A phenylalanine in one loop of the target, an antitoxin, is the most distinctive residue of the site, because the nanobody binder meets it with its framework as well as with CDR2.

Target sequence: MKKIKGIEINPKIMFGKPVIAGTRIPVYLILDLLADGITRKEIIQDYYPSLTEEDVNAALKYGAKVIQNEEIKFVEKPEKSRIASL

Starting nanobody: DVQLVESGGGLVQAGGSLGLSCAASGTISPFNFMGWYRQAPGKQREMVATSTSRGSTMYADSAKGRFTISRDNAKNTVYLQMNSLKPEDTAVYYCNYWHLGGPRTWEDYWGQGTQVTVSS

Predicted complex (target, then binder):
Amino acid sequence: MKKIKGIEINPKIMFGKPVIAGTRIPVYLILDLLADGITRKEIIQDYYPSLTEEDVNAALKYGAKVIQNEEIKFVEKPEKSRIASL
Amino acid sequence: DVQLVESGGGLVQAGGSLGLSCAASGTISPFNFMGWYRQAPGKQREMVATSTSRGSTMYADSAKGRFTISRDNAKNTVYLQMNSLKPEDTAVYYCNYWHLGGPRTWEDYWGQGTQVTVSS
């Protein structure tokens, strides 16, 4: 079992996806809720009432750490110019 | 409490397909997880696929590309479409439902299981 502060990675839990330690809640579900505009308070009170503010922070920090350790190259196509009209 | 009623299963030749379904009834949390586990003789029960009530899905590596989990939230029913079946898919398949019950706790419910047998 691999541990990062507040995060647990165990192949026997949720297909080995990172979860909030002591729960089976995958980190990505918390991040998806935040991205949809759901507040930390709503997550803790309505969606996953067993979680704490520290748990939501741990999810965010884990996501940031993963991105920090990754190199992603994007090949972008040129965008079409917009014709000014109104 | 939650009760689970499974259906589907049976005997099929390798390369064939089966569909499983599981209906949940009782006190259903709006934020739940439903999915499928399986247990072959002499092996530990393993996760196959899970779906959240918001529609996110997760699969074991052995299931990816062959199995599809889906839900009908109005019926509280989860489905597992199994294609390209192999003899190693032979197992008792169990429906699972869970939701959080409190701080760092959850309530798990299990179906009685349905046998899937894939002949070579």
């Amino acid at each position: 079992m691999k541990k990062i502060k507040g995060i647990e990675i165990n192949p026997k839990i949720m297909f080995g996806k990172p979860v909030i330690a002591g729960t089976r809640i995958p980190v990505y579900l918390i991040l998806d809720l935040l991205a949809d505009g759901i507040t930390r308070k709503e997550i803790i009170q309505d969606y996953y009432p067993s979680l704490t503010e520290e748990d939501v922070n741990a999810a965010l920090k884990y996501g940031a750490k993963v991105i920090q350790n990754e190199e992603i190259k994007f090949v972008e196509k040129p965008e079409k110019s917009r014709i000014a009209s109104l | 409490d939650v009760q689970l009623v499974e259906s589907g299963g049976g005997l099929v030749q390798a390369g064939g397909s089966l569909g499983l379904s599981c209906a949940a009834s009782g006190t259903i949390s709006p934020f739940n997880f439903m999915g499928w586990y399986r247990q072959a003789p002499g092996k530990q029960r393993e996760m196959v696929a899970t779906s959240t009530s918001r529609g996110s899905t997760m699969y074991a590596d052995s299931a990816k590309g062959r199995f599809t989990i889906s839900r009908d939230n109005a019926k509280n029913t989860v489905y597992l479409q199994m294609n390209s079946l192999k003899p190693e898919d032979t197992a008792v398949y169990y429906c699972n439902y869970w939701h959080l019950g409190g701080p760092r706790t959850w309530e798990d419910y299990w179906g009685q299981g349905t046998q899937v047998t894939v002949s070579s």

Residues are numbered sequentially along each chain, not by an antibody scheme. All structures and binding effects described here are model predictions, not experimental findings.

That phenylalanine, Phe15, and the neighbouring Met14 lie against the binder's Met47 and Met58. The binder's CDR1 and CDR2 reach helical residues of the target, including Tyr28, Leu29 and Tyr47, while CDR3 runs along the target loop from Ala21 to Ile25. Each trial alters the template, meaning the best design so far.

## Trial 1: positions 98, 103 and 104

With tyrosine in place of Trp98 and glycine in place of both Pro103 and Arg104, predicted affinity falls steeply. No reliable pose emerges. In the template, Trp98 rests against the target's Arg24 and Ile25, while Arg104 forms a salt bridge with Asp55 and a hydrogen bond to the Ala21 backbone. Glycine can supply neither side-chain interaction, although the three CDR3 substitutions cannot be judged separately.

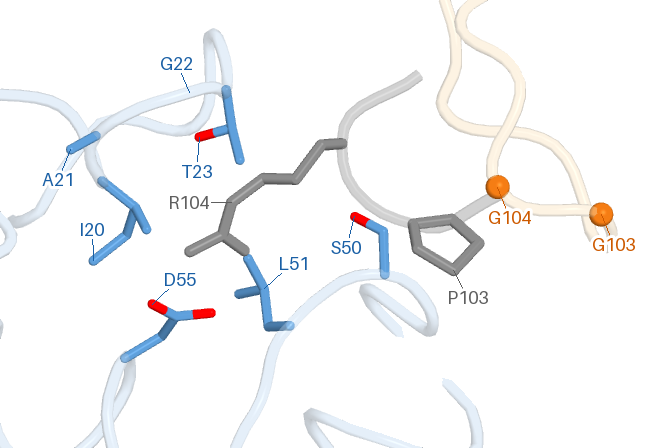
Glycines at binder positions 103 and 104, laid onto the template's pose near target Ala21, Ser50 and Asp55, with old side chains gray, new ones orange and target residues blue. Throughout, dashed lines are the polar contacts of just the one model drawn; the text counts only contacts that most of the models share.

## Trial 2: positions 53, 102 and 105

Threonine in place of Ser53, with serine in place of both Gly102 and Thr105, is predicted to be favorable for binding. Positions 53 and 105 make no lasting contact before or after, and 102 only grazes the target's Ser50. Elsewhere, the binder's Gly101 backbone gains a hydrogen bond to Ser50, Leu100 reaches Leu51 and Phe33 reaches Pro26, while Arg104 leaves Gly22. The benefit may therefore be indirect, through loop shape. This variant becomes the template.

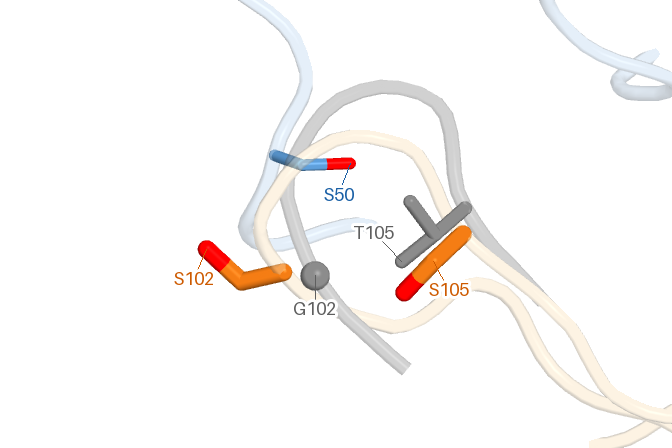
Serines in place of the binder's Gly102 and Thr105, with target Ser50.

## Trial 3: position 101

Threonine in place of Gly101 is a predicted setback. The backbone hydrogen bond to the target's Ser50 disappears, and the threonine finds no stable partner. The binder's Leu100 also loses touch with target Leu51. A β-branched residue probably disfavors the backbone shape that glycine allows here, and the template keeps Gly101.

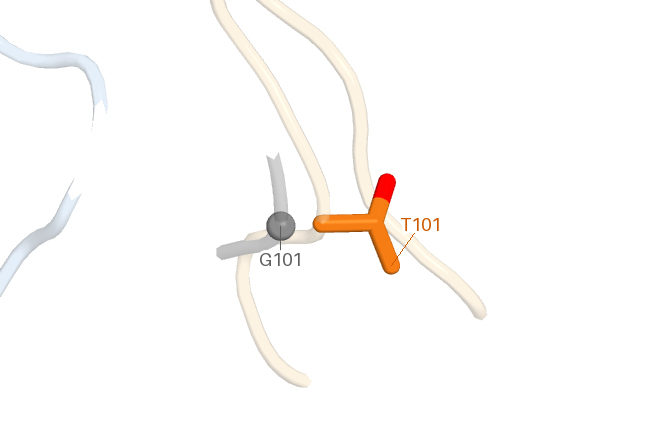
Threonine in place of the binder's Gly101, with no target residue near enough to be drawn.

## Trial 4: positions 31, 52 and 100

As a result of tyrosine in place of Phe31, valine in place of Thr52 and glutamine in place of Leu100, predicted affinity is lost. The first two keep their target partners, Asp46 and Tyr47 for position 31 and Leu29 for position 52. Gln100 gives up Tyr48 and Leu51 for contact with Thr23 and a hydrogen bond to Ser50, and the binder's Phe33 and Trp98 both leave target Ile25. Poorer nonpolar packing may outweigh the new bond, and the set is dropped.

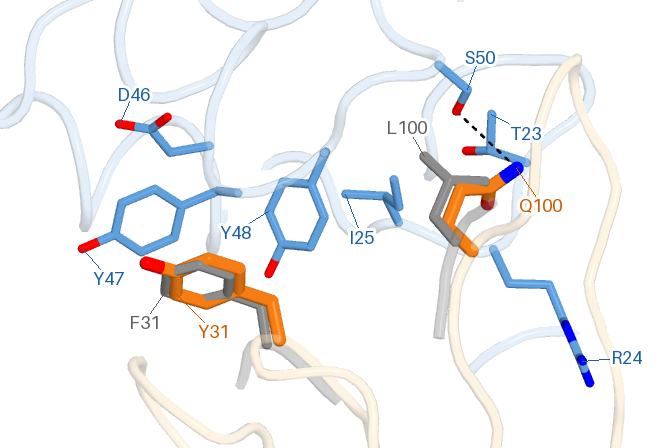
Glutamine in place of Leu100 and tyrosine in place of Phe31, near target Ile25, Asp46, Tyr47 and Ser50.

## Trial 5: position 103

With valine in place of Pro103, predicted affinity holds steady. Either residue merely brushes the target's Ser50, so the proline ring seems dispensable. The template is unchanged.

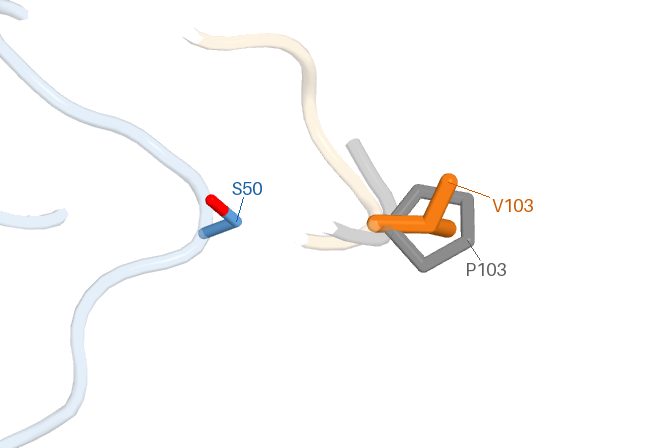
Valine in place of the binder's Pro103, beside target Ser50.

## Trial 6: positions 33, 59 and 100

The combination of tyrosine in place of Phe33, tryptophan in place of Tyr59 and glutamate in place of Leu100 is predicted to be strongly unfavorable for binding. The variant cannot be placed with confidence. In the template, Phe33 sits among the target's Met14, Ile25, Pro26 and Leu29, and Leu100 against Ile25, Tyr48 and Leu51. A hydroxyl or a charge could be costly in such nonpolar surroundings. Tyr59 has little contact to lose.

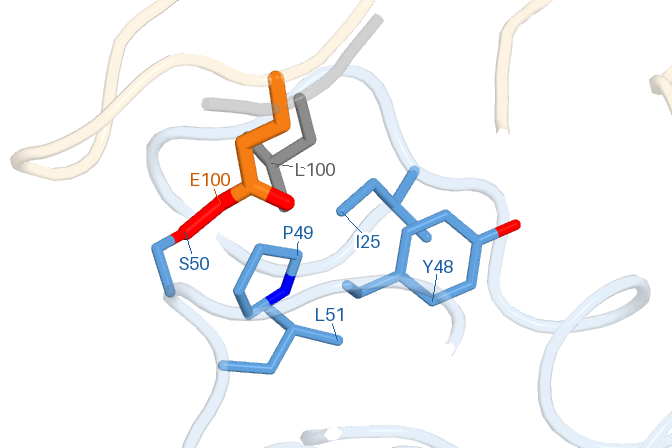
Glutamate in place of the binder's Leu100, near target Ile25, Tyr48 and Leu51.

## Trial 7: positions 31, 58 and 98

Asparagine in place of Phe31, glutamate in place of Met58 and tyrosine in place of Trp98 amount to a large predicted setback. The pose becomes uncertain. Met58 normally lies across the target's Met14, Phe15, Lys17, Pro26 and Tyr28, a largely nonpolar surface that probably suits a carboxylate poorly despite the lysine. Removing the ring at 31 and shrinking the one at 98 may add to the cost.

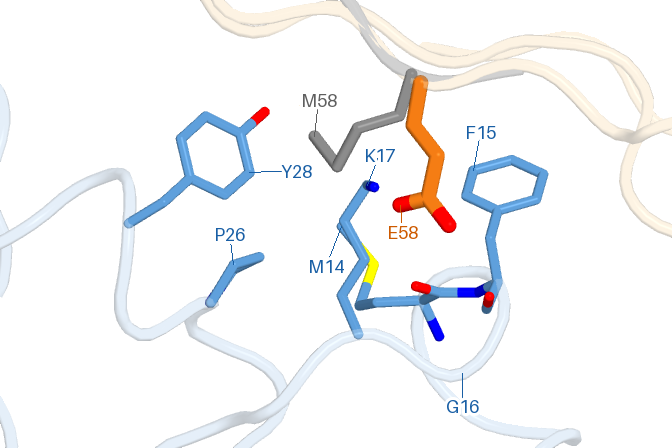
Glutamate in place of Met58, laid onto the template's pose near target Met14, Phe15, Lys17 and Tyr28.

## Trial 8: position 104

As a result of aspartate in place of Arg104, much predicted affinity is lost. This substitution alone leaves no dependable pose. The arginine pairs with the target's Asp55, hydrogen-bonds to the Ala21 backbone and lies against Thr23 and Ser50. Aspartate is shorter and would face Asp55 with a like charge, which suggests that this spot calls for a long, positive hydrogen-bond donor.

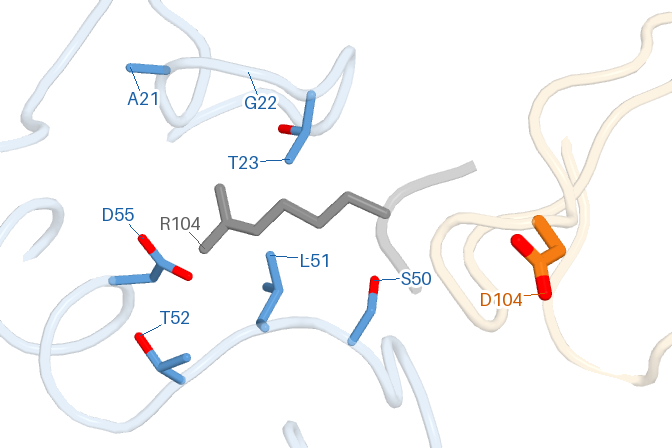
Aspartate in place of Arg104, laid onto the template's pose near target Ala21, Thr23 and Asp55.

## Trial 9: positions 33, 54 and 100

With aspartate in place of Phe33, isoleucine in place of Arg54 and lysine in place of Leu100, predicted affinity falls sharply. No convincing complex is modelled. Charges replace two side chains that cover the target's Ile25, and isoleucine cannot reproduce Arg54's salt bridge with Asp36 or its hydrogen bond to Tyr47. Any of these changes could contribute.

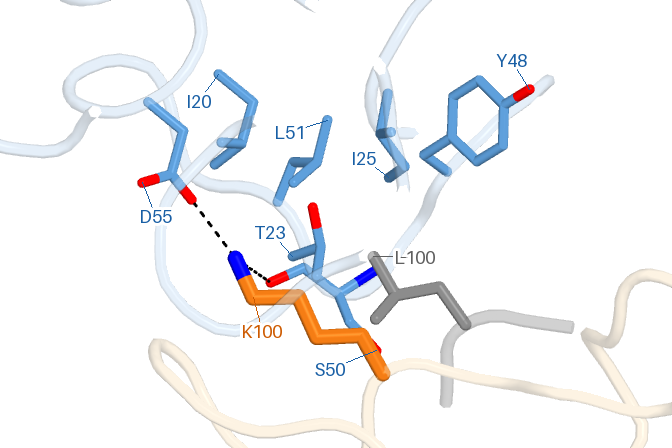
Lysine in place of the binder's Leu100, near target Ile25, Tyr48 and Asp55.

## Trial 10: positions 31, 53 and 98

Isoleucine in place of Phe31, serine in place of Thr53 and phenylalanine in place of Trp98 are together predicted to be very unfavorable for binding. The binder's position is left unresolved. Residue 53 has no regular partner, so suspicion falls on the lost ring against the target's Asp46 and Tyr47 and the smaller ring against Arg24 and Ile25. Nonpolar character alone appears insufficient for at least one of these positions.

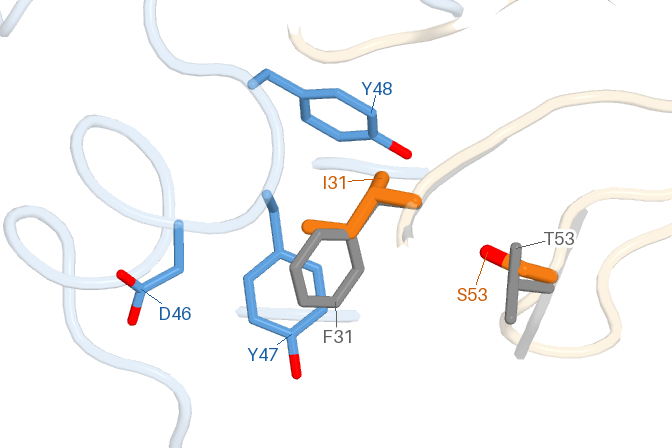
Isoleucine in place of Phe31 and serine in place of Thr53, laid onto the template's pose with target Asp46, Tyr47 and Tyr48.

## Trial 11: positions 98, 100 and 104

Glutamine in place of Trp98, isoleucine in place of Leu100 and histidine in place of Arg104 make a major predicted setback. There is no trustworthy pose. Histidine, short and mostly neutral, is unlikely to sustain the salt bridge with the target's Asp55, and glutamine offers no broad face to Arg24 and Ile25. The effect of the isoleucine cannot be separated from theirs.

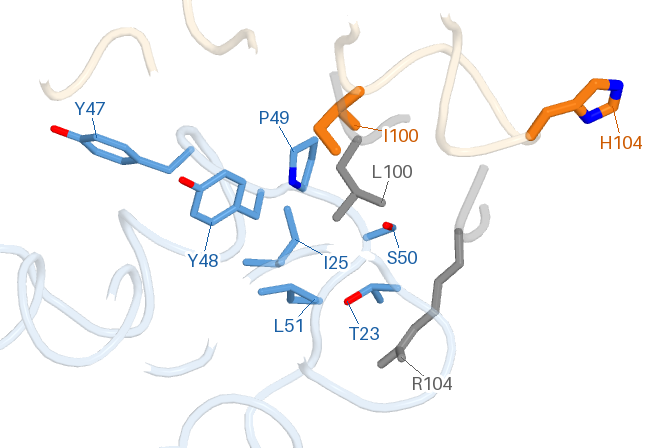
Histidine in place of Arg104 and isoleucine in place of Leu100, laid onto the template's pose near target Thr23, Ile25 and Tyr48.

## Trial 12: positions 98, 101 and 106

As a result of glutamine in place of both Trp98 and Trp106, and leucine in place of Gly101, a great deal of predicted affinity is lost. The model settles on no firm arrangement. Both tryptophans contact the target's Arg24 in the template, and indole rings are well suited to lying against arginine. Leucine may also disturb the backbone bond to target Ser50, as threonine does in trial 3.

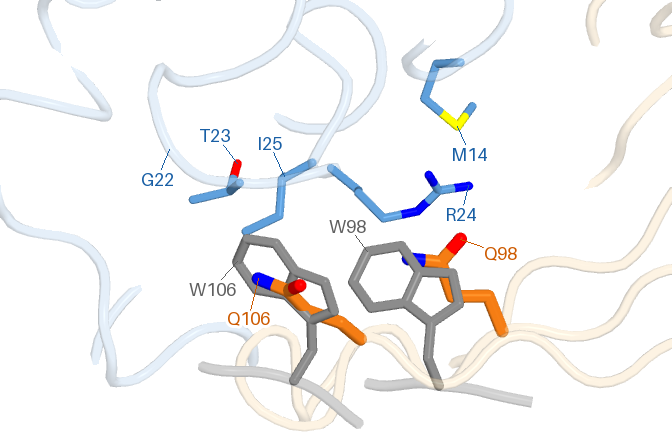
Glutamines in place of the binder's Trp98 and Trp106, near target Thr23, Arg24 and Ile25.

## Trial 13: positions 58, 98 and 104

With glutamate in place of Met58, tyrosine in place of Trp98 and glycine in place of Arg104, predicted affinity drops far below the template's. No pose is well supported. The substitutions plausibly weaken separate anchors at once, on the target's Phe15, Arg24 and Asp55.

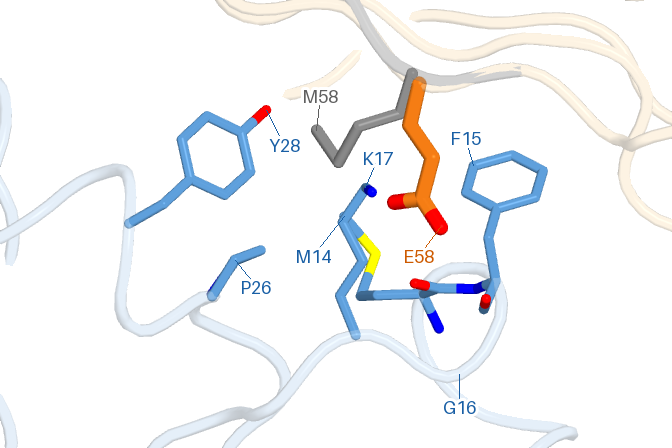
Glutamate in place of Met58, superposed on the template's pose beside target Phe15, Lys17, Pro26 and Tyr28.

## Trial 14: positions 54, 59 and 98

Isoleucine in place of Arg54, arginine in place of Tyr59 and glycine in place of Trp98 are predicted to be highly unfavorable for binding. The complex is again poorly defined. Glycine removes the whole side chain that meets the target's Arg24 and Ile25, and isoleucine cannot pair with Asp36. Every variant lacking Trp98 has fared badly, though always with other substitutions present.

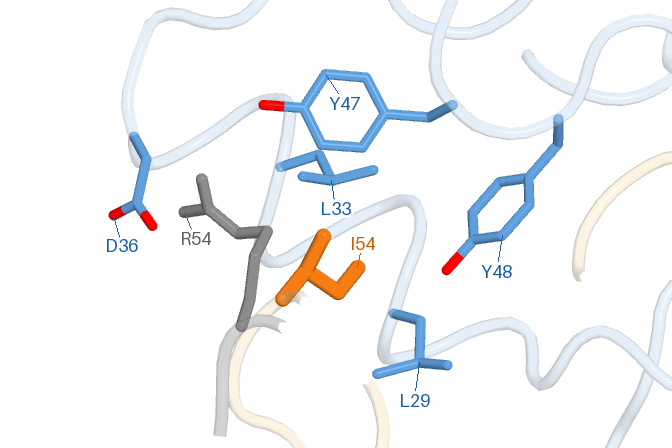
Isoleucine in place of Arg54, laid onto the template's pose near target Leu33, Asp36 and Tyr47.

## Trial 15: positions 56, 59 and 103

Asparagine in place of Ser56, glutamate in place of Tyr59 and alanine in place of Pro103 bring a predicted improvement. Ser56 hydrogen-bonds to the target's Tyr28, whereas the longer Asn56 bonds to Asp32 and rests against Leu29. Positions 59 and 103 stay at the fringe, and the binder's Thr50 shifts from target Phe15 to Met14. Asn56 is a plausible but unisolated source of the gain, and all three substitutions enter the template.

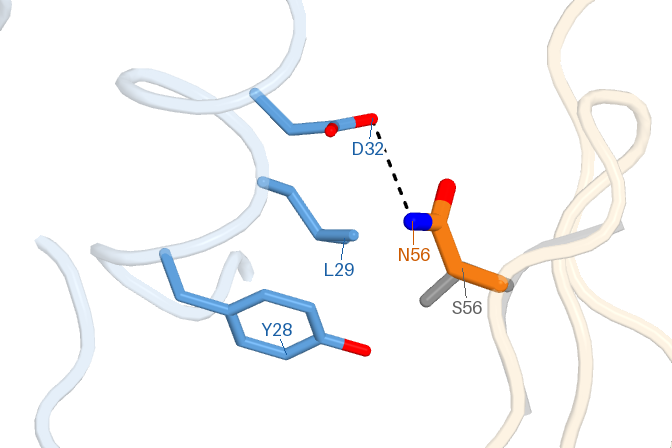
Asparagine in place of the binder's Ser56, beside target Tyr28, Leu29 and Asp32.

## Trial 16: position 100

As a result of serine in place of Leu100, predicted affinity is gained. Serine gives up the target's Thr23, Ile25 and Leu51 but keeps Tyr48, and hydrogen-bonds to Ser50, including its backbone. The binder's Gly101 now bonds to Ser50 backbone to backbone, while Arg104 loses a bond there. Since Gln100 also reaches Ser50 in a poorer variant, small size may matter alongside polarity, letting the two loops fit closely. Ser100 is carried forward.

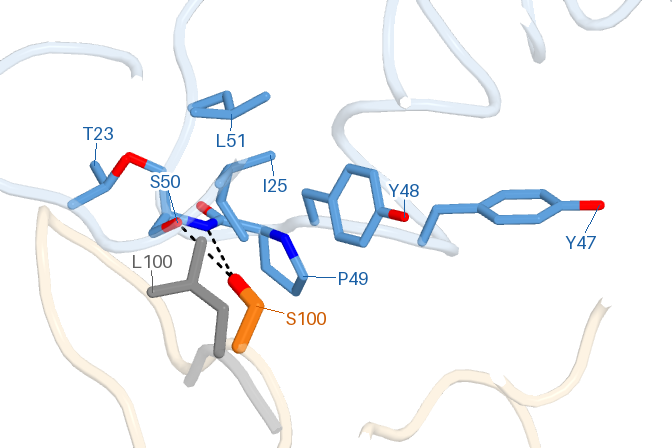
Serine in place of the binder's Leu100, near target Ile25, Tyr48, Ser50 and Leu51.

## Trial 17: position 102

With tyrosine in place of Ser102, predicted affinity stays about level. The ring settles against the target's Pro49, which serine only skims, but this peripheral contact apparently adds little. The template retains serine.

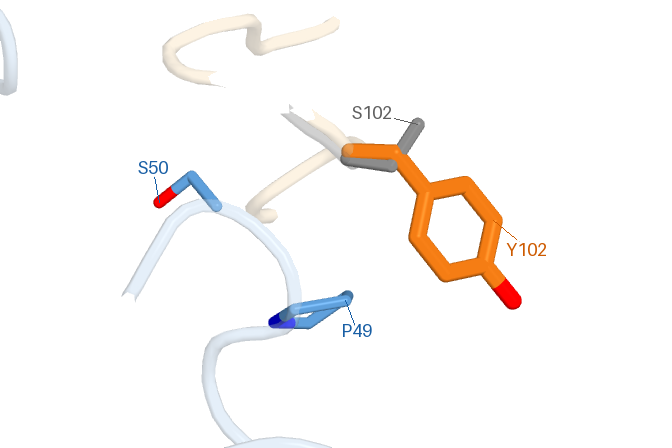
Tyrosine in place of the binder's Ser102, beside target Pro49 and Ser50.

## Trial 18: positions 54, 56 and 58

Aspartate in place of both Arg54 and Asn56, with leucine in place of Met58, is predicted to be favorable for binding. Asp56 hydrogen-bonds to the target's Tyr28 and lies against it and Leu29. Leu58 keeps Phe15, Lys17 and Tyr28 but leaves Met14 and Pro26, and the binder's Phe31 exchanges target Asp46 for Tyr48. However, position 54 loses its salt bridge with Asp36, and Asp56 sits close to the like-charged Asp32, so the contacts do not fully explain the gain. All three substitutions are adopted.

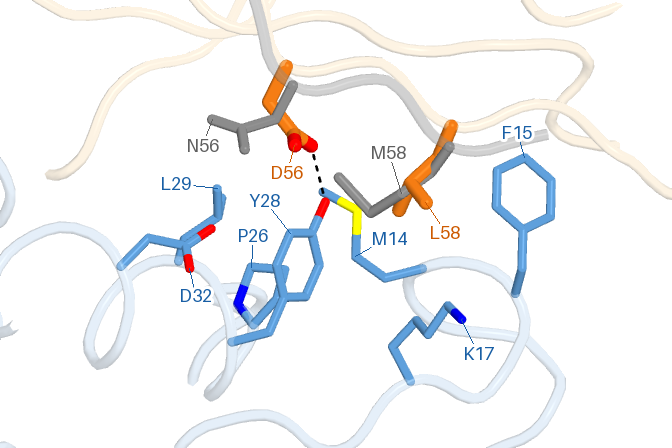
Leucine in place of Met58 and aspartate in place of Asn56, near target Phe15, Lys17, Tyr28 and Asp32.

## What the predictions favor

The variant from trial 18 is the best overall, with a confidently modelled interface and much better predicted binding than the starting nanobody.

Final sequence: DVQLVESGGGLVQAGGSLGLSCAASGTISPFNFMGWYRQAPGKQREMVATSTTDGDTLEADSAKGRFTISRDNAKNTVYLQMNSLKPEDTAVYYCNYWHSGSARSWEDYWGQGTQVTVSS

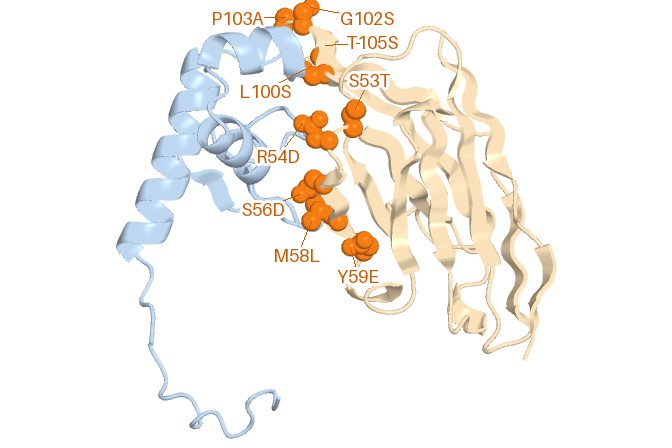
The whole final complex, with the target pale blue, the binder pale orange and side chains that differ from the start as orange spheres.

The predictions favor a CDR3 with arginine at 104, facing the target's Asp55 and Ala21 backbone, followed back along the loop by glycine at 101 and serine at 100 to hydrogen-bond with Ser50. Single substitutions support each of these choices. The binder's Trp98, Trp106 and Asp108 surround target Arg24 and appear worth keeping, although the tryptophans are changed only in combinations and Asp108 is untested.

Combined substitutions also point to phenylalanines at binder positions 31 and 33, against the target's Tyr47, Tyr48, Met14 and Leu29. Nonpolar residues at 47, 58 and 60 cover target Phe15, and a short polar residue at 56 engages Tyr28 or Asp32. Positions 102 and 103 tolerate change, and the salt bridge from 54 is dispensable in the final design.

The predictions argue most directly against an acid at 104 and threonine at 101, and more tentatively against smaller residues at 98 and charges at 33, 58 or 100.